Biochemist: The target is Protein yippee-like, from Spermatophyta: MAGVIGPRLYSCCNCRNEVAVHDDVISKTFQGGNGRAFLFSHAMNVVVGLKEDRQLMTGLHTVADVYCSDCREVLGWKYERAYEETQKYKEGKFILEKSKIVKENW

The starting antibody Fv is: VH: EVQLVESGGGLVQPGRSLRLSCTASGFEFDDDYMSWVRQAPGKGLEWVAEIKWIVGKIHTEYAESVKGRFTISRDDSKSIVYLQMNSLRTEDTALYYCTRVSPLKVSRFDDGNLVMDVWGKGTTVTVSS VL: DIQMTQSPSSVSASVGDRVTITCRASQSIGMFLNWYQQKPGKAPKLLIYAASYLQSGVPSRFSGSGSGTDFTLTISSLQPEDFASYFCQQDYSSRRTFGGGTKVEME

The two are predicted to dock like this:
Amino acid sequence: MAGVIGPRLYSCCNCRNEVAVHDDVISKTFQGGNGRAFLFSHAMNVVVGLKEDRQLMTGLHTVADVYCSDCREVLGWKYERAYEETQKYKEGKFILEKSKIVKENW
Amino acid sequence: EVQLVESGGGLVQPGRSLRLSCTASGFEFDDDYMSWVRQAPGKGLEWVAEIKWIVGKIHTEYAESVKGRFTISRDDSKSIVYLQMNSLRTEDTALYYCTRVSPLKVSRFDDGNLVMDVWGKGTTVTVSS
Amino acid sequence: DIQMTQSPSSVSASVGDRVTITCRASQSIGMFLNWYQQKPGKAPKLLIYAASYLQSGVPSRFSGSGSGTDFTLTISSLQPEDFASYFCQQDYSSRRTFGGGTKVEME
Repeated sequence: MAGVIGPRLYSCCNCRNEVAVHDDVISKTFQGGNGRAFLFSHAMNVVVGLKEDRQLMTGLHTVADVYCSDCREVLGWKYERAYEETQKYKEGKFILEKSKIVKENW
Repeated sequence: EVQLVESGGGLVQPGRSLRLSCTASGFEFDDDYMSWVRQAPGKGLEWVAEIKWIVGKIHTEYAESVKGRFTISRDDSKSIVYLQMNSLRTEDTALYYCTRVSPLKVSRFDDGNLVMDVWGKGTTVTVSS
Repeated sequence: DIQMTQSPSSVSASVGDRVTITCRASQSIGMFLNWYQQKPGKAPKLLIYAASYLQSGVPSRFSGSGSGTDFTLTISSLQPEDFASYFCQQDYSSRRTFGGGTKVEME
């Protein structure tokens, strides 16, 4: 038997739109407004909102809310810019809040 | 309820091997890091090893005192963490705790502060001739 | 590895006393310092994280302070259940290290 199942996915909690793949997780130790959040190298089927600057404990960042493309559920945020050198690894990366995503095809 | 239960401890001779197991329940096991901490009789705490998930890969770290002899691994399907202890020495005699390493909130929109927030009761390893 | 030096190694105190325990790191660790309490025969329990943040369920008589290399755990008015050992632990490095511990015992 040779079986290759599709990638393990995360889907929008509200409408089950597929928004990320498990293999793109960079870190599971972030915090959002509703608990644990995961940092992803890529997200799909999302819309990036307006940029805003935010002073974090790790320095100034520019972030934007991230929405499900189908149902407009707020899923997390995107790091548009990080001003401290040690934080540059976040740039272009997506946070999806654990409470806003569900495992699919696992 | 979140629970960690260690097993596999015992009395062994120096130079021999032993495998500890830690069974986890009550939480999303694959979202957290897992660690082993030991405590020799009448002594303080010593961090031993940690297994974490970073950049889609399993990453392990070891205390210098055990590096090359101990191997930490995990089976996410069974929610078990293992500590394979080879070439055991008398100074490895200790109570071995399994711990969950989880982020706690300090600031929203940032990385969490990692803590050992859940501990098992430990399993005793005695290395003597 | 980052050496954590904890003092005193033991203190004899009475109920109601103010107890102060210090922890010094061999290099700056920012605020990445946790405190654990361990009662005899029990597993350690988290008290304080990020130097000064109280874990849920920990009484307000416990407080932590410091950043960089010097950190303090204070028990403002010792209670009978506070006789235990206390350990600091740095979370700055991927290779975590504990202080040597402080035993708080009844005078």

Structural biologist: Every structure and binding outcome we discuss comes from computation, not from measurement.

Biochemist: Numbering each chain sequentially, what does VH P103E+D111M do?

Structural biologist: It is expected to reduce affinity sharply. In the parent's CDR-H3, Pro103 rests against target Thr29 and Arg36, while VH Asp111 hydrogen-bonds to that threonine and touches target Phe30. The mutant has no reliable bound model. Losing proline's rigidity or aspartate's hydrogen bond could unsettle the loop, but the effects can't be separated.

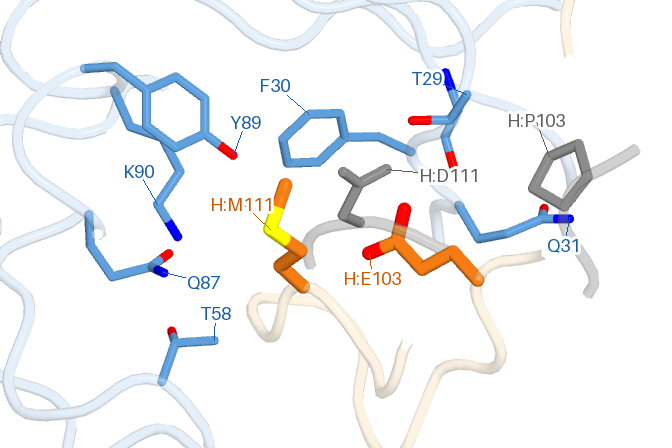
VH P103E+D111M near target Thr29, Phe30, Thr58 and Lys90, with old side chains in gray, new ones in orange and target residues in blue. These views use one predicted model apiece and draw its polar contacts as dashes; only those that persist from model to model count as bonds in the text.

Biochemist: What about the aromatics of VH S102W+V106F, in the same loop?

Structural biologist: They too are expected to reduce affinity greatly. VH Ser102 only grazes target Arg36, and VH Val106 lies against target Met57. The larger rings may not fit, though without a trustworthy pose that is an inference.

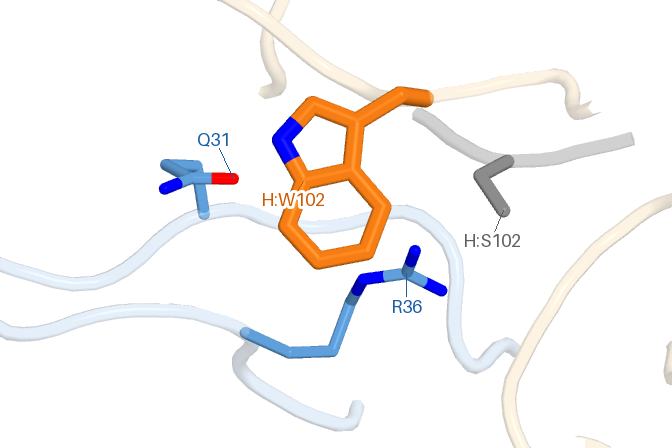
VH S102W beside target Gln31 and Arg36.

Biochemist: And VH D31F, in CDR-H1?

Structural biologist: A large reduction in affinity is expected. VH Asp31 forms salt bridges with target Lys28 and Lys98, and its backbone hydrogen-bonds to target Arg36. The mutant can't be placed with confidence, but phenylalanine has no charge to offer this basic patch, which probably explains the loss.

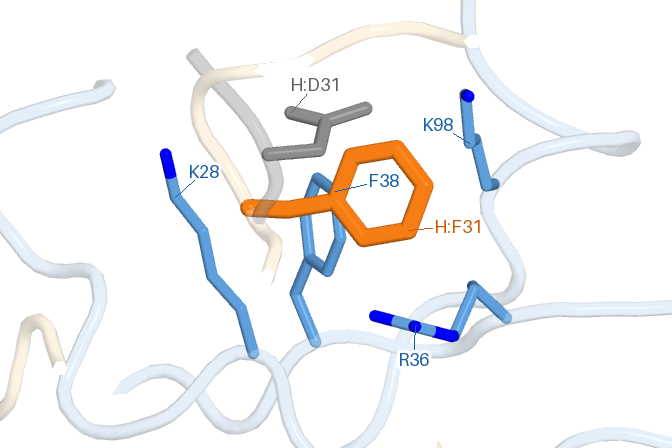
VH D31F among target Lys28, Arg36, Phe38 and Lys98.

Biochemist: How does VH D30K fare next door?

Structural biologist: It is expected to reduce affinity. VH Asp30 hydrogen-bonds to target Lys28 through its backbone, which lysine could also do, so that contact doesn't explain the result. The new pose is uncertain, but a positive charge may be unwelcome near the target's lysines.

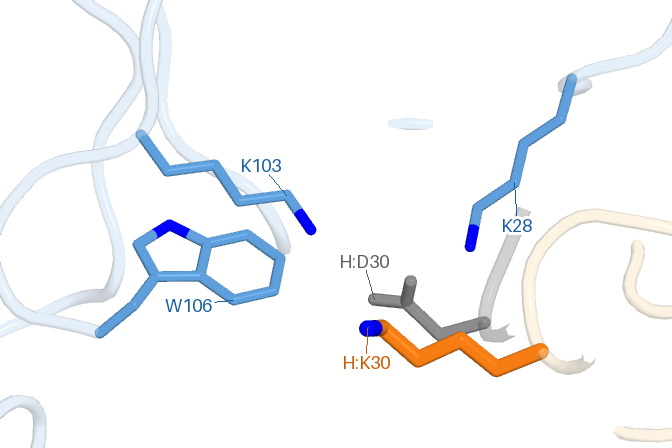
VH D30K with target Lys28, Lys103 and Trp106.

Biochemist: Back in CDR-H3, what happens with VH F109L+D110S?

Structural biologist: This pair is expected to reduce affinity severely. Both parent residues make backbone hydrogen bonds with target Gln31. VH Phe109 also nestles against target Arg54, Leu56 and Trp77, while VH Asp110 hydrogen-bonds to target Thr58 and pairs with target Lys90. No dependable complex emerges for the mutant. Leucine offers less surface and serine lacks the charge, and either could matter.

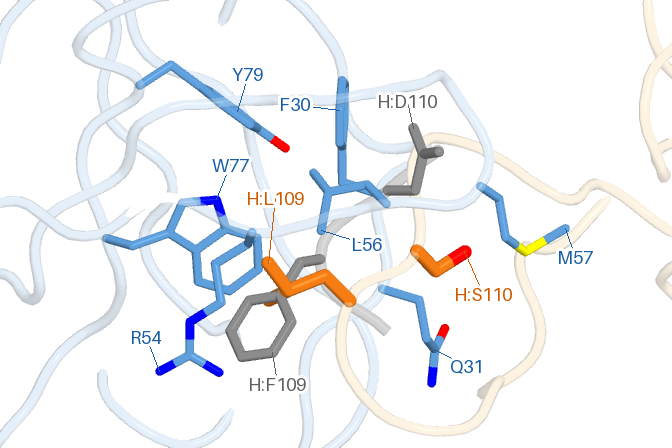
VH F109L+D110S near target Gln31, Arg54, Leu56 and Trp77.

Biochemist: What does VH E28F give?

Structural biologist: Reduced affinity is expected. In CDR-H1, Glu28 forms a salt bridge with target Lys103. Where the ring would sit is unclear, but it can't keep that pairing, and this is the likely cost.

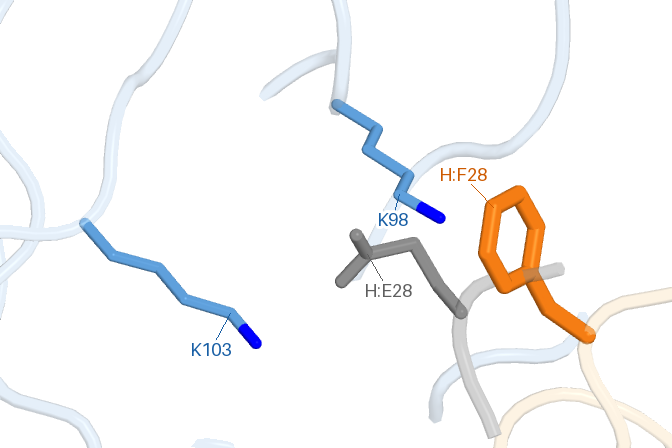
VH E28F alongside target Lys98 and Lys103.

Biochemist: And the smaller residues of VH P103A+D110G?

Structural biologist: They are expected to reduce affinity by a wide margin. Alanine replaces the proline ring that meets target Thr29 and Arg36, and glycine removes the carboxylate that engages target Thr58 and Lys90. The mutant's binding mode is unresolved. Both mutations may also loosen CDR-H3, making it costlier to order on binding.

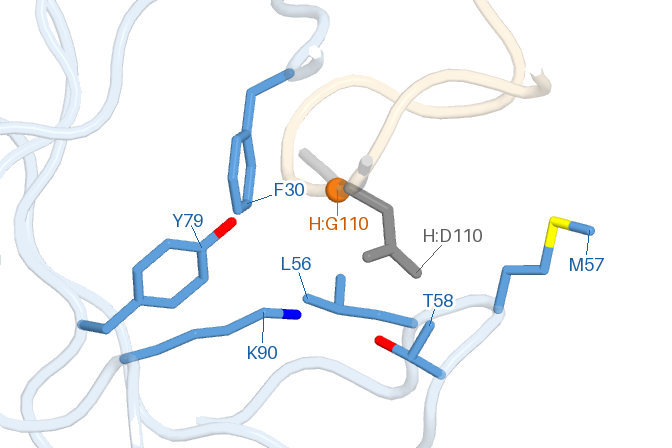
VH D110G near target Leu56, Met57, Thr58 and Lys90.

Biochemist: What about VH D110H by itself?

Structural biologist: That mutation is expected to reduce affinity, and it leaves no convincing pose. Histidine is bulkier than aspartate and mostly neutral, so it is a poor partner for target Lys90. As a lone change, it suggests that VH Asp110 matters in its own right.

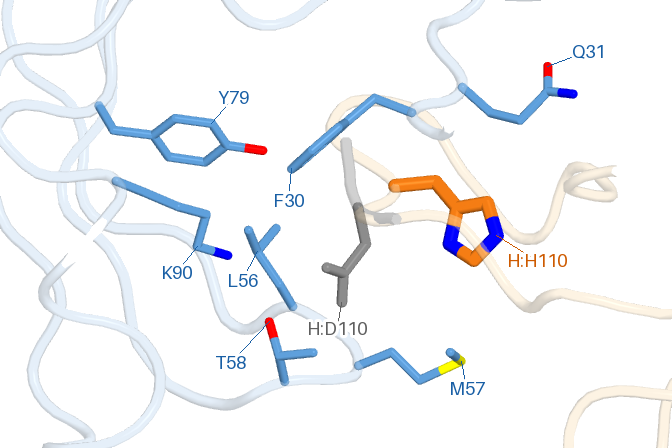
VH D110H with target Gln31, Met57, Thr58 and Lys90.

Biochemist: How does VH D31Q+D32W compare with the parent?

Structural biologist: It is expected to reduce affinity. The parent's VH Asp31 pairs with target Lys28 and Lys98, and VH Asp32 with target Arg36. The new contacts can't be modelled reliably, but neither replacement is charged, which fits the idea that this patch prefers acids.

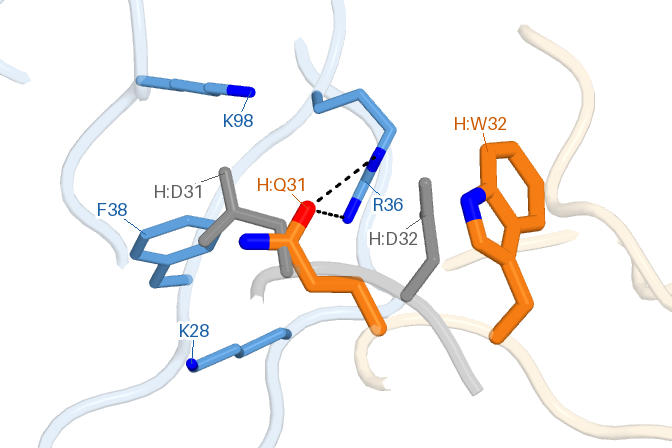
VH D31Q+D32W among target Lys28, Arg36, Phe38 and Lys98.

Biochemist: What comes of changing both chains, with VH V55N + VL G30R?

Structural biologist: Together they are expected to enhance affinity, so this mutant becomes the parent. In CDR-H2, Asn55 keeps valine's backbone-to-backbone hydrogen bond with target Ile26. In CDR-L1, Gly30 has no persistent contact, whereas arginine reaches the backbone of target Met57 with a hydrogen bond. That bond may be the benefit, though neither mutation is tested alone. Elsewhere, VH Asp30 loses its backbone bond to target Lys28.

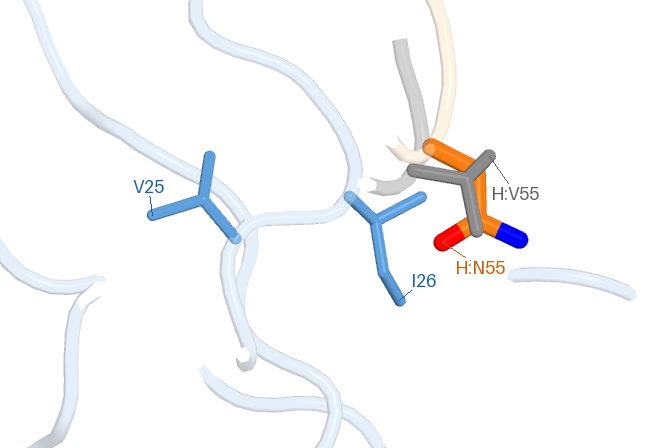
VH V55N beside target Val25 and Ile26.

Biochemist: On that parent, what does VH R108E+D110P do?

Structural biologist: It is expected to reduce affinity steeply. CDR-H3 sits differently in this parent: VH Arg108 forms a salt bridge with target Asp65, and VH Asp110 lies against target Leu56 and Met57, hydrogen-bonding to the latter's backbone. In the mutant, the glutamate finds no lasting partner and the proline only brushes target Gln31 and Met57. VH Phe109, between them, also loses its packing with target Arg54, Leu56 and Val63. Charge repulsion, a constrained backbone or both may displace this stretch.

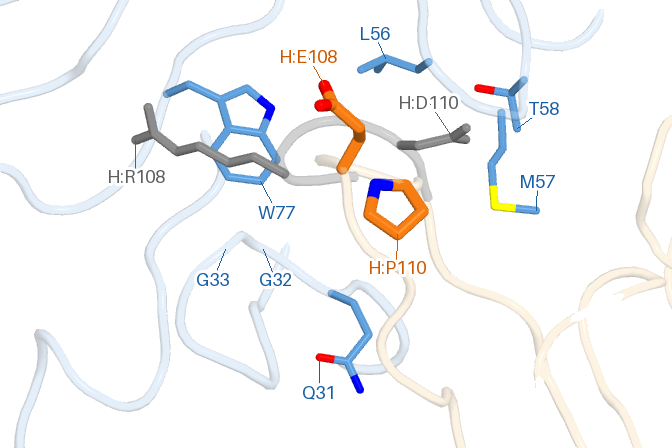
VH R108E+D110P near target Gln31, Leu56, Met57 and Trp77.

Biochemist: And VH F109L+D110S in this new background?

Structural biologist: Again it is expected to reduce affinity, though less drastically than in the starting design. Leucine retains phenylalanine's contacts with target Arg54, Leu56, Val63 and Trp77, but not its backbone hydrogen bond to target Tyr79. Serine trades aspartate's contacts with target Leu56 and Met57 for a backbone bond with target Gln31. The loss could stem from that trade or from leucine fitting less snugly.

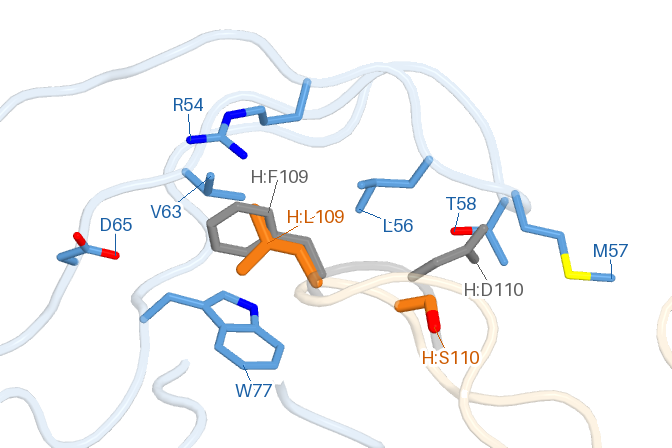
VH F109L+D110S with target Arg54, Leu56, Met57, Val63 and Trp77.

Biochemist: What about VH D30N+D31E?

Structural biologist: Enhanced affinity is expected, and both mutations carry forward. VH Asp30 and Asp31 each form a salt bridge with target Lys28 in the parent, and the mutant gives these up, with the asparagine just skimming that lysine. However, VH Glu31 keeps the bridge to target Lys98 and the backbone bond to target Arg36, while adding a salt bridge to that arginine and packing against target Phe38. VH Asp111 also gains a backbone bond with target Gln31. Glutamate's longer reach with the same charge plausibly helps, although the asparagine may contribute.

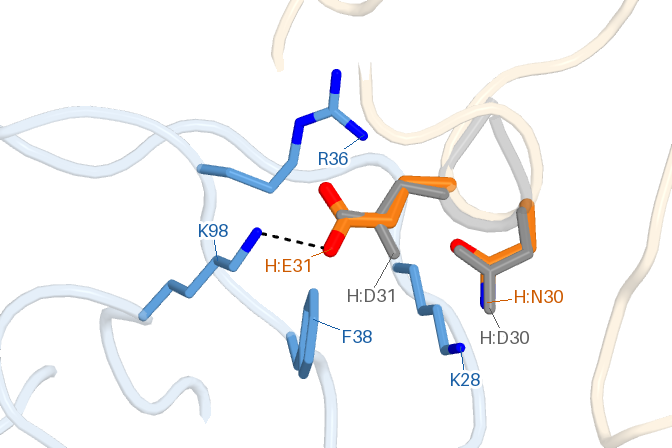
VH D30N+D31E among target Lys28, Arg36, Phe38 and Lys98.

Biochemist: How does VH L114T fare?

Structural biologist: It is expected to enhance affinity and is kept. Leu114 in CDR-H3 leans on target Thr29, which the smaller threonine hardly reaches. Meanwhile, VH Glu31 gains packing with target Lys28 and Arg36 and a backbone hydrogen bond to target Thr29. Against that, VH Trp53 loses contact with target Lys28, and VH Phe109 with target Leu56 and Tyr79. The smaller residue may let CDR-H1 settle closer, but these mixed changes don't clearly explain the gain.

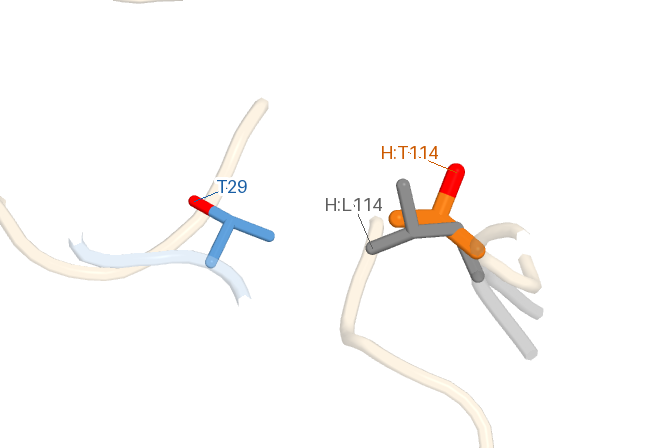
VH L114T beside target Thr29.

Biochemist: Which design comes out best overall?

Structural biologist: The one carrying VH D30N+D31E+V55N+L114T and VL G30R. These mutations are expected to enhance affinity greatly over the start, and the interface is modelled with confidence. Its sequence is: VH: EVQLVESGGGLVQPGRSLRLSCTASGFEFNEDYMSWVRQAPGKGLEWVAEIKWINGKIHTEYAESVKGRFTISRDDSKSIVYLQMNSLRTEDTALYYCTRVSPLKVSRFDDGNTVMDVWGKGTTVTVSS VL: DIQMTQSPSSVSASVGDRVTITCRASQSIRMFLNWYQQKPGKAPKLLIYAASYLQSGVPSRFSGSGSGTDFTLTISSLQPEDFASYFCQQDYSSRRTFGGGTKVEME

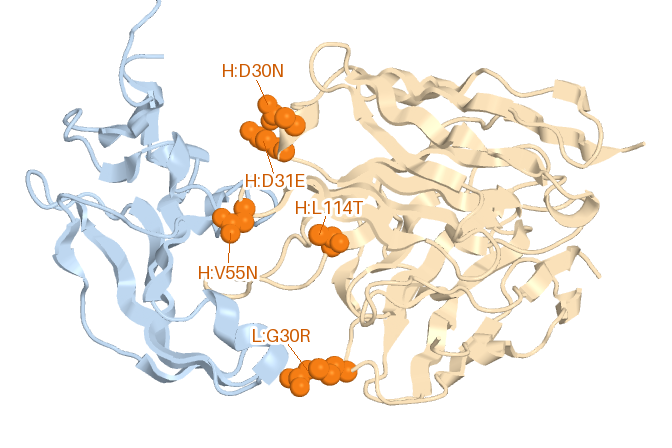
The whole final complex, with the target in pale blue, the binder in pale orange and side chains that differ from the start as orange spheres.

Biochemist: So what does this target want from a binder?

Structural biologist: The predictions favor acids in CDR-H1 facing the target's basic patch: VH Glu31 for target Arg36 and Lys98, and VH Asp32 for the same arginine.

In CDR-H3, they favor a compact VH Pro103 against target Thr29 to Gln31, a positive VH Arg108 for target Asp65 and Glu97, and an aromatic VH Phe109 on the target strands bearing Arg54, Val63 and Trp77. Short acids follow, with VH Asp110 bonding to the backbone of target Met57 and VH Asp111 now engaging target Thr58 and Lys90. Apart from Asp110, these loop residues are changed only in pairs, so their individual roles are less certain.

Target Met57 is surrounded by nonpolar side chains from VH Val106 and VL Met31, Phe32 and Ala50, while VL Arg30 ends up against target Thr58. VH Asn55 holds target Ile26 through its backbone, and threonine is preferred to leucine at VH 114.

The predictions argue against uncharged replacements for the acids at VH 28, 31 and 110, and against lysine at VH 30. They also disfavor bulky aromatics at VH 102 and 106 together, and a reversed charge at VH 108 combined with proline at VH 110.